# Designing a minibinder for the ORP9 PH domain

The binder covers a stretch of β-sheet, its flanking loops and the end of a helix on the PH domain of human oxysterol-binding protein-related protein 9 (ORP9). All structures here are computer models, and every binding outcome is a prediction drawn from them.

Target: ASIMEGPLSKWTNVMKGWQYRWFVLDYNAGLLSYYTSKDKMMRGSRRGCVRLRGAVIGIDDEDDSTFTITVDQKTFHFQARDADEREKWIHALEETIL

Starting binder, 86 residues: QPSEEEKRKYLREIAYYFLRQLALIAASGLSPRYQAQATKVAEDWFERRLARFARSGKVPKSFKFERRNRHLRRQIRRLKRAERRQ

Modelled complex:
Amino acid sequence: ASIMEGPLSKWTNVMKGWQYRWFVLDYNAGLLSYYTSKDKMMRGSRRGCVRLRGAVIGIDDEDDSTFTITVDQKTFHFQARDADEREKWIHALEETIL
Amino acid sequence: QPSEEEKRKYLREIAYYFLRQLALIAASGLSPRYQAQATKVAEDWFERRLARFARSGKVPKSFKFERRNRHLRRQIRRLKRAERRQ
């Protein structure tokens, strides 16, 4: 099985704002898991996950570092460190989405 | 500072582009569930554009509408593949 992993910031709410998370994309499972740190990932302590079946990726024309995943009427907001990292994640997610 | 006419033109362009996105989704052949997913993305884009304009009053010199069209069409293609595999 093939995976991609790395850091992204995820929007949580107006009180906490953008929160750093370690993300693991499992291409075969169609699952994007996130952990509060890489250490938590290595210990199997998952913070949450997003099933990607039927997901739609959204982009912002004026902010090359952000993107969204919309699935089951919920929208998750992400911010990569730069435009190149965003494109890598979008490509991987699009390869995963059934 | 943009003129009132420039602001109105920008708002019309945003609305027109949004309606074009909805038309692409409606003509896509996707199931209602997947159309709703794509529609929510278009709606979120529209709302963010309006909110950004309401806060700043700024009008960009140009739009990247072609990039948005290509992106939406790619998402529709991927959803169609997902439906065929079901």
């Amino acid at each position: 099985a093939s995976i991609m992993e790395g850091p992204l910031s995820k929007w949580t709410n107006v009180m906490k704002g953008w929160q750093y998370r370690w993300f693991v994309l499992d291409y075969n499972a169609g699952l994007l898991s996130y952990y509060t740190s890489k250490d938590k990932m290595m210990r199997g302590s998952r913070r949450g996950c997003v099933r990607l079946r039927g997901a739609v990726i959204g982009i912002d024309d004026e902010d090359d570092s952000t993107f969204t995943i919309t699935v089951d009427q919920k929208t998750f907001h992400f911010q990569a460190r730069d435009a190149d990292e965003r494109e890598k994640w979008i490509h991987a997610l699009e390869e995963t989405i059934l | 500072q943009p003129s009132e006419e420039e602001k109105r033109k920008y708002l019309r362009e945003i609305a027109y582009y949004f309606l074009r996105q909805l038309a692409l989704i409606a003509a896509s052949g996707l199931s209602p569930r997947y159309q709703a997913q794509a529609t929510k993305v278009a709606e979120d884009w529209f709302e963010r554009r309006l909110a950004r304009f309401a806060r700043s009053g700024k009008v960009p010199k140009s739009f990247k509408f072609e990039r948005r069209n290509r992106h939406l069409r790619r998402q529709i293609r991927r959803l169609k593949r997902a439906e065929r595999r079901q």

The binder's second and third helices face the target. Replacements always refer to the binder, and each trial is compared with the working design, the best so far.

## Trial 1

The R48->Q variant is predicted to bind worse than the working design. In helix 2, arginine forms a salt bridge with target D60, which neutral glutamine only grazes. Binder R49 picks up D60, apparently without making up the loss.

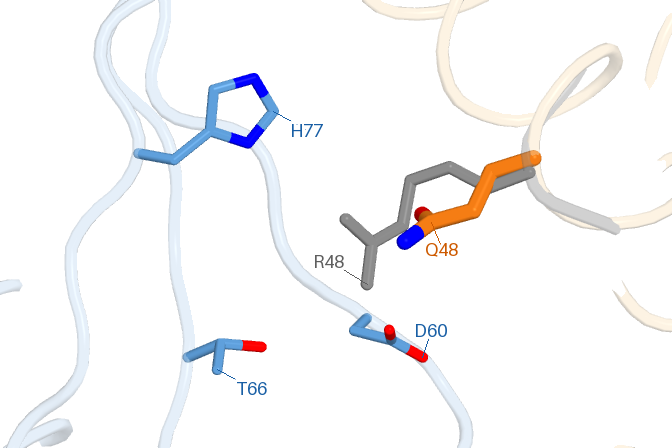
R48->Q near target D60, T66 and H77, with the old side chain gray, the new one orange and target residues blue. The close-ups each come from a single predicted structure, whose polar contacts are dashed; some don't hold up in repeat predictions, and the text doesn't count them.

## Trial 2

Q37->L, L79->W and A82->V together give a much weaker predicted binder. The original residues meet target V71 and Q73, G54 and V56, and L98, respectively. Leucine cannot keep glutamine's hydrogen bond to the target backbone, but the variant has no reliable pose from which to assign blame.

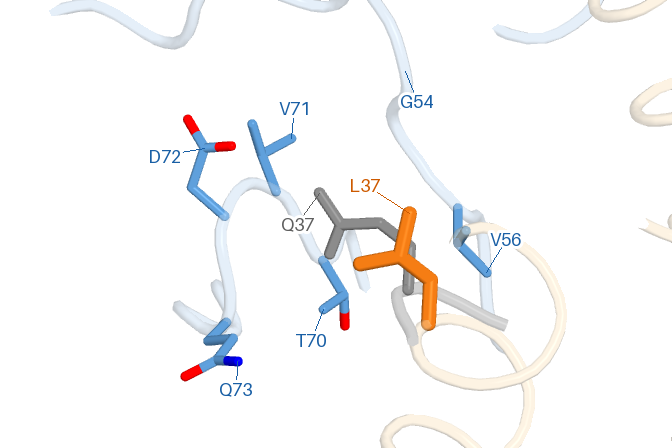
Q37->L near target G54, V56, V71 and Q73.

## Trial 3

With E83->L and Q86->M, the prediction is far worse. Binder E83 has no lasting target contact, and the terminal Q86 rests against target R53. The variant's placement is uncertain, and these sparse contacts do not explain the drop.

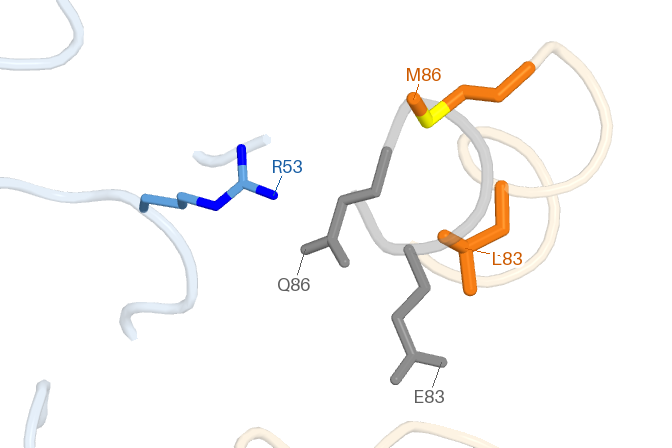
Q86->M and E83->L near target R53, with the variant laid onto the earlier design's pose.

## Trial 4

Here R49->K and R78->I are examined, and predicted binding is greatly enhanced. Lysine keeps the salt bridges to target D61 and E62. In helix 3, isoleucine gives up a hydrogen bond to the backbone of target E94 but packs against E94, I97 and L98, while binder R81 also reaches L98. Covering this largely nonpolar patch plausibly helps, though neither replacement is tested alone. Both enter the working design.

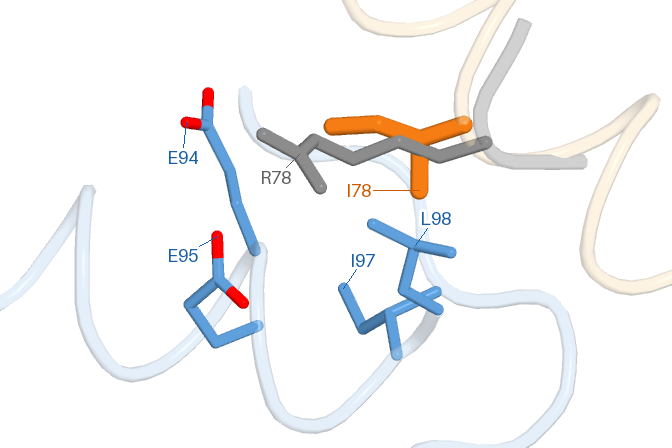
R78->I near target E94, I97 and L98.

## Trial 5

The binder bearing V41->F, W45->K and K49->Y is expected to engage the target far less tightly. These helix 2 positions supply packing on target V56 and T70, a hydrogen bond to D61, and salt bridges to D61 and E62. No dependable pose emerges, so crowding by phenylalanine and lost charge at 49 remain only possibilities.

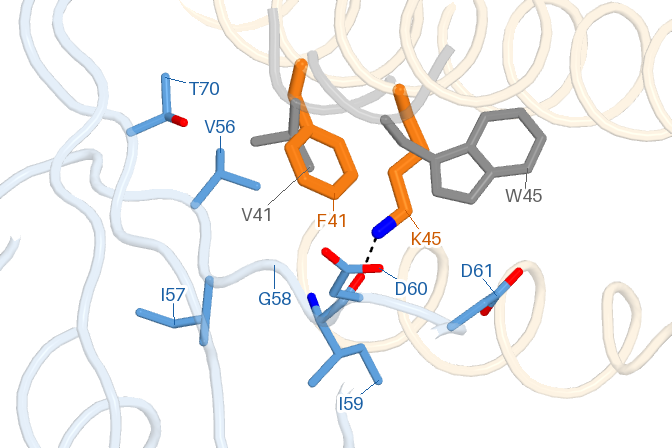
V41->F and W45->K near target V56, D60, D61 and T70.

## Trial 6

K40->Y, F65->E and R74->N sharply reduce predicted affinity. Tyrosine keeps target T70 but loses Q73 and K74, and the loop glutamate loses phenylalanine's contact with target D61. Asparagine reduces a salt bridge with target E94 to a hydrogen bond. Any of these losses could contribute.

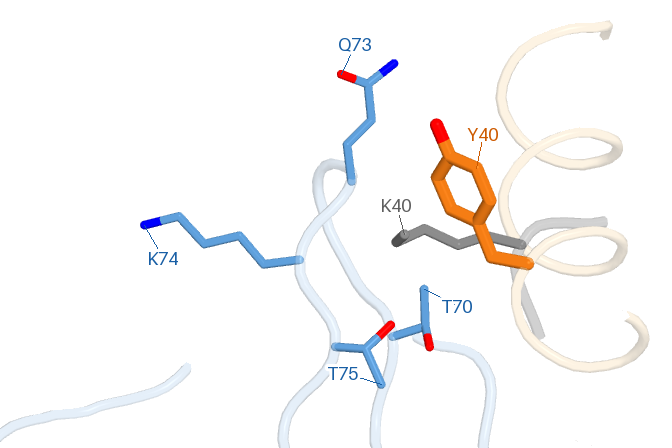
K40->Y near target T70, Q73 and K74.

## Trial 7

The variant with L79->E, R81->Q and R85->Y is a far worse binder in the model. The original helix 3 residues touch target G54, L98 and the L98 backbone, respectively. Glutamate may be a poor substitute for nonpolar packing, but the variant cannot be placed with confidence.

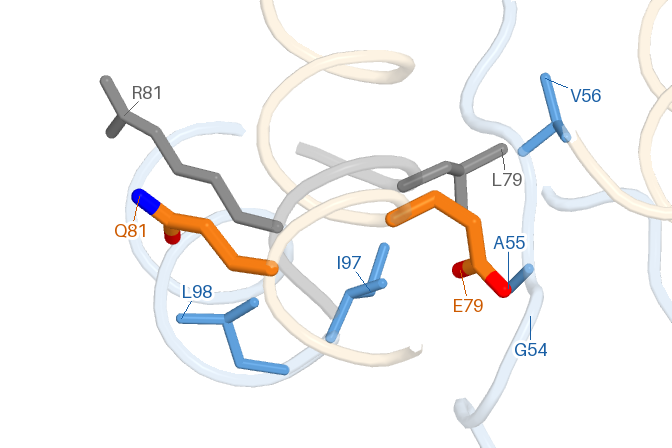
L79->E and R81->Q near target G54, V56, I97 and L98.

## Trial 8

Built with R48->Q and R68->S, this variant is predicted to be the weaker binder. Glutamine hydrogen-bonds to target D60 in place of the salt bridge, and serine bonds to target D61 instead of the I59 backbone. As in trial 1, losing the charge at 48 is a likely cost.

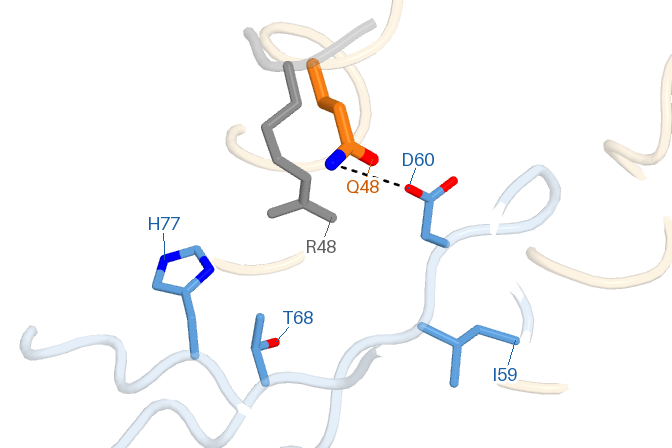
R48->Q near target I59, D60, T68 and H77.

## Trial 9

For Y10->L with R48->Y, the computed outcome is much worse. Leucine loses a faint contact between helix 1 and target E62. Tyrosine hardly reaches target D60, and binder R52 loses its bridge to D60 too, again suggesting that this aspartate needs positive partners.

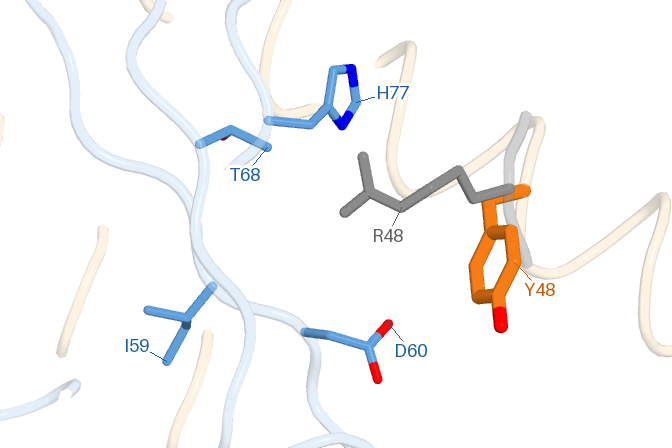
R48->Y near target I59, D60, T68 and H77.

## Trial 10

E5->A and I78->L diminish predicted binding. Binder position 5 makes no steady contact either way, and leucine meets the same target E94, I97 and L98 as isoleucine. Side-chain shape may matter, but the contacts leave the result unexplained.

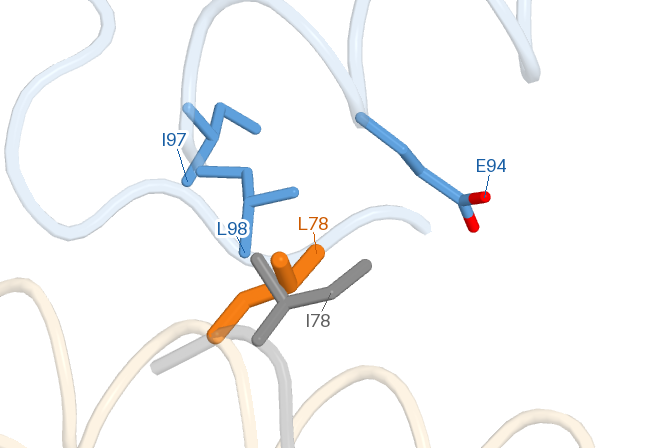
I78->L near target E94, I97 and L98.

## Trial 11

The binder bearing Q37->N is modelled as engaging the target more tightly. Glutamine hydrogen-bonds to the backbone of target D72 and Q73. Asparagine bonds to the backbone of G54 and D72 instead, keeps V71 and adds packing on V56. The shorter amide seems well sized to link the two target loops, and it is carried forward.

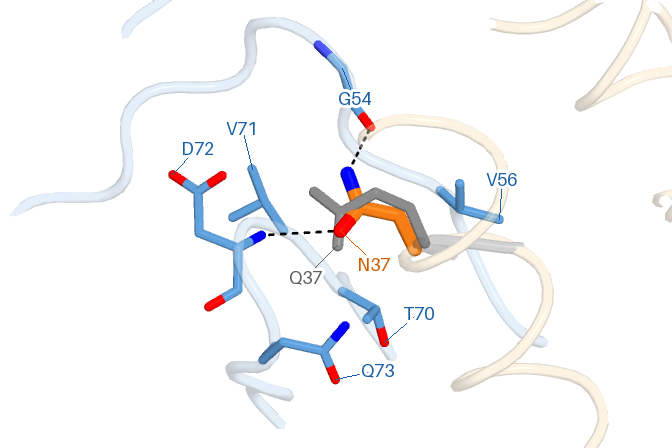
Q37->N near target G54, V56, V71, D72 and Q73.

## Trial 12

A38->V, F65->N and H71->I lower predicted affinity steeply. Valine adds packing on target V56, and asparagine loses a marginal contact with D61. Isoleucine loses both histidine's hydrogen bond to the target I57 backbone and its packing on I59. Leaving that strand edge without a partner is a plausible cost, though it is not isolated.

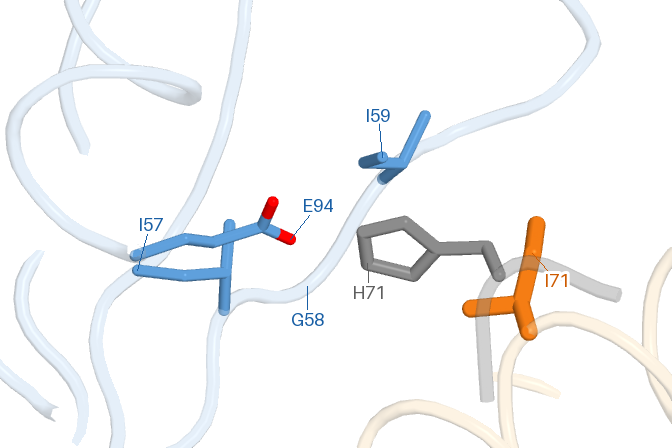
H71->I near target I57, G58 and I59.

## Trial 13

Y34->L, A36->L and K49->F make a worse predicted binder. The leucines preserve contact with target G54 and, faintly, Q73. Phenylalanine lies against target D61 but cannot replace lysine's salt bridges to D61 and E62, the likeliest cause.

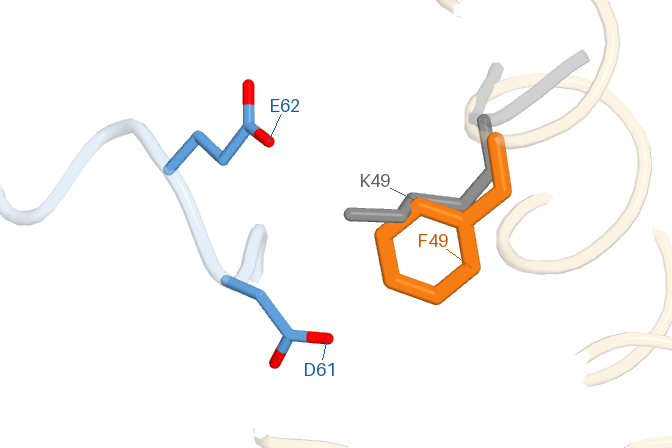
K49->F near target D61 and E62.

## Trial 14

The A38->K, L79->M variant is expected to be much the weaker binder. Lysine packs against target V56 and bonds to the I57 backbone, while methionine moves from target G54 to I97. Binder R48 loses its bridge to D60 and Q75 its packing on V56, suggesting that the longer side chains unsettle the fit.

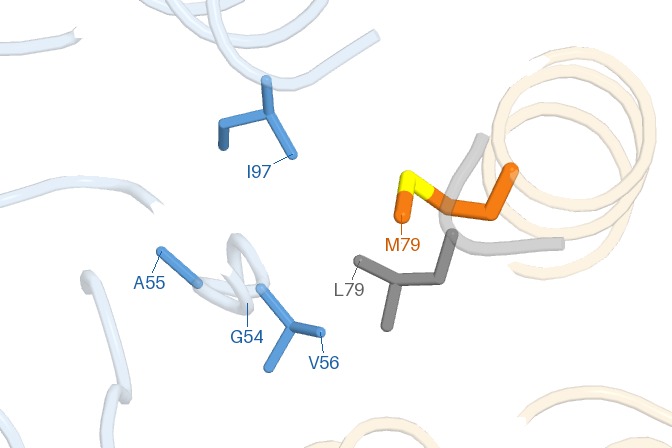
L79->M near target G54, V56 and I97.

## Trial 15

With K49->N and A82->W, the prediction is far worse. Asparagine gives up the bridges to target D61 and E62. Where alanine just brushes target I97 and L98, tryptophan spreads over L52, R53, G54 and I97. The added contact may fail to offset the lost charge, or the bulk may itself be a burden.

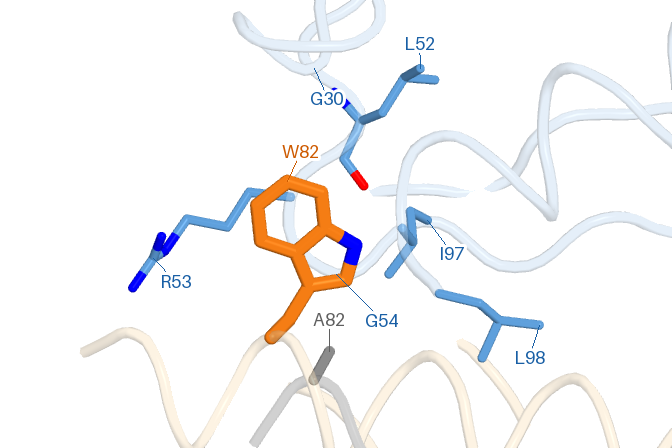
A82->W near target L52, R53, G54 and I97.

## Trial 16

Here Q1->G, V41->A and R68->E are examined, and predicted binding is enhanced. Binder position 1 stays out of contact, and alanine retains valine's packing on target V56 and T70. Where arginine only skims target I59, glutamate packs along I59, D60 and D61 and bonds to the D61 backbone, despite the like charges. Binder K49 swaps D61 for D60, and D44 bonds to target H77 instead of T75. A closer fit may outweigh the repulsion, but no single replacement can be credited. All three are kept.

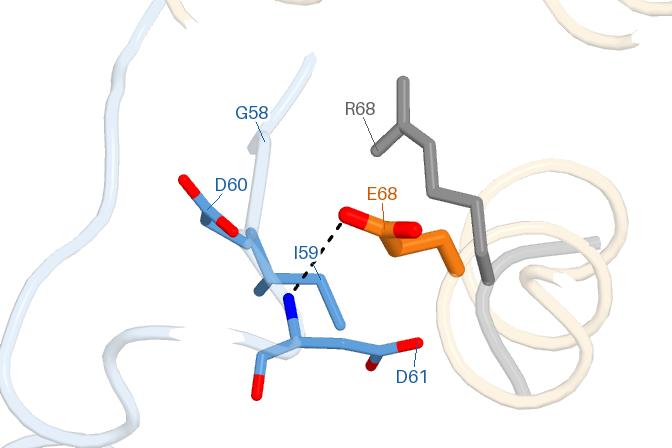
R68->E near target I59, D60 and D61.

## Trial 17

The binder bearing Q75->F is predicted to engage the target less tightly. Phenylalanine packs more widely, over target A55, V56, I57, E94 and I97, but forfeits glutamine's hydrogen bonds to the I57 backbone and E94. Binder I78 also loses target I97. This site appears to need a polar partner more than extra nonpolar surface.

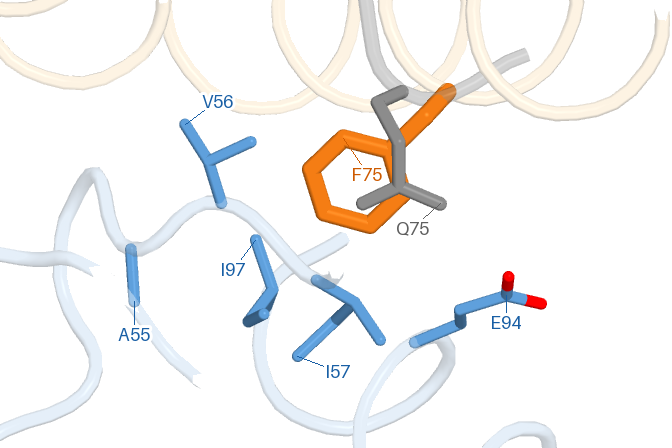
Q75->F near target V56, I57, E94 and I97.

## What the predictions favor

The best design comes from trial 16 and carries Q1->G, Q37->N, V41->A, R49->K, R68->E and R78->I. It is predicted to bind far better than the start, with a confidently modelled interface.

Final binder: GPSEEEKRKYLREIAYYFLRQLALIAASGLSPRYQANATKAAEDWFERKLARFARSGKVPKSFKFERENRHLRRQIRILKRAERRQ

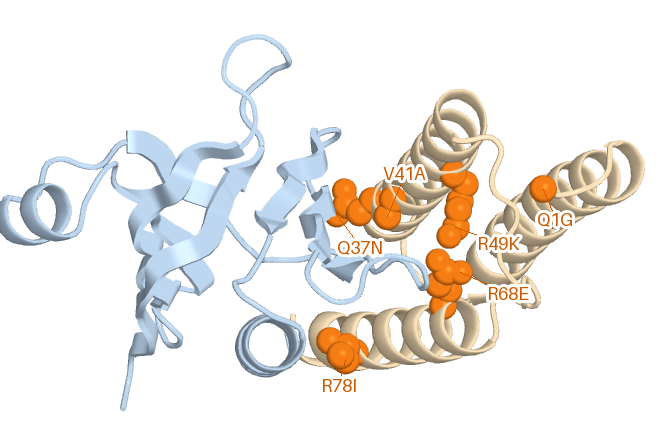
The final complex, with the target pale blue, the binder pale orange and side chains that differ from the start as orange spheres.

At the target's acidic loop, the predictions favor positive binder residues at 48, 49 and 52, facing D60 and E62. Every variant that removes the charge at 48 or 49 fares worse, although binder E68 is accommodated alongside. The final design also pairs R33 with target D72 and R74 with target E94.

Exposed target backbone favors hydrogen-bonding side chains: binder N37 for G54 and D72, and H71 and Q75 for I57. Nonpolar spots appear to suit modest ones, with binder A41 over V56 and T70, L79 on G54, and I78 against I97 and L98. Much of this evidence comes from combined replacements, but it argues against adding bulk at binder positions 38, 41, 79 and 82, and against trading salt bridges or backbone hydrogen bonds for aromatic packing.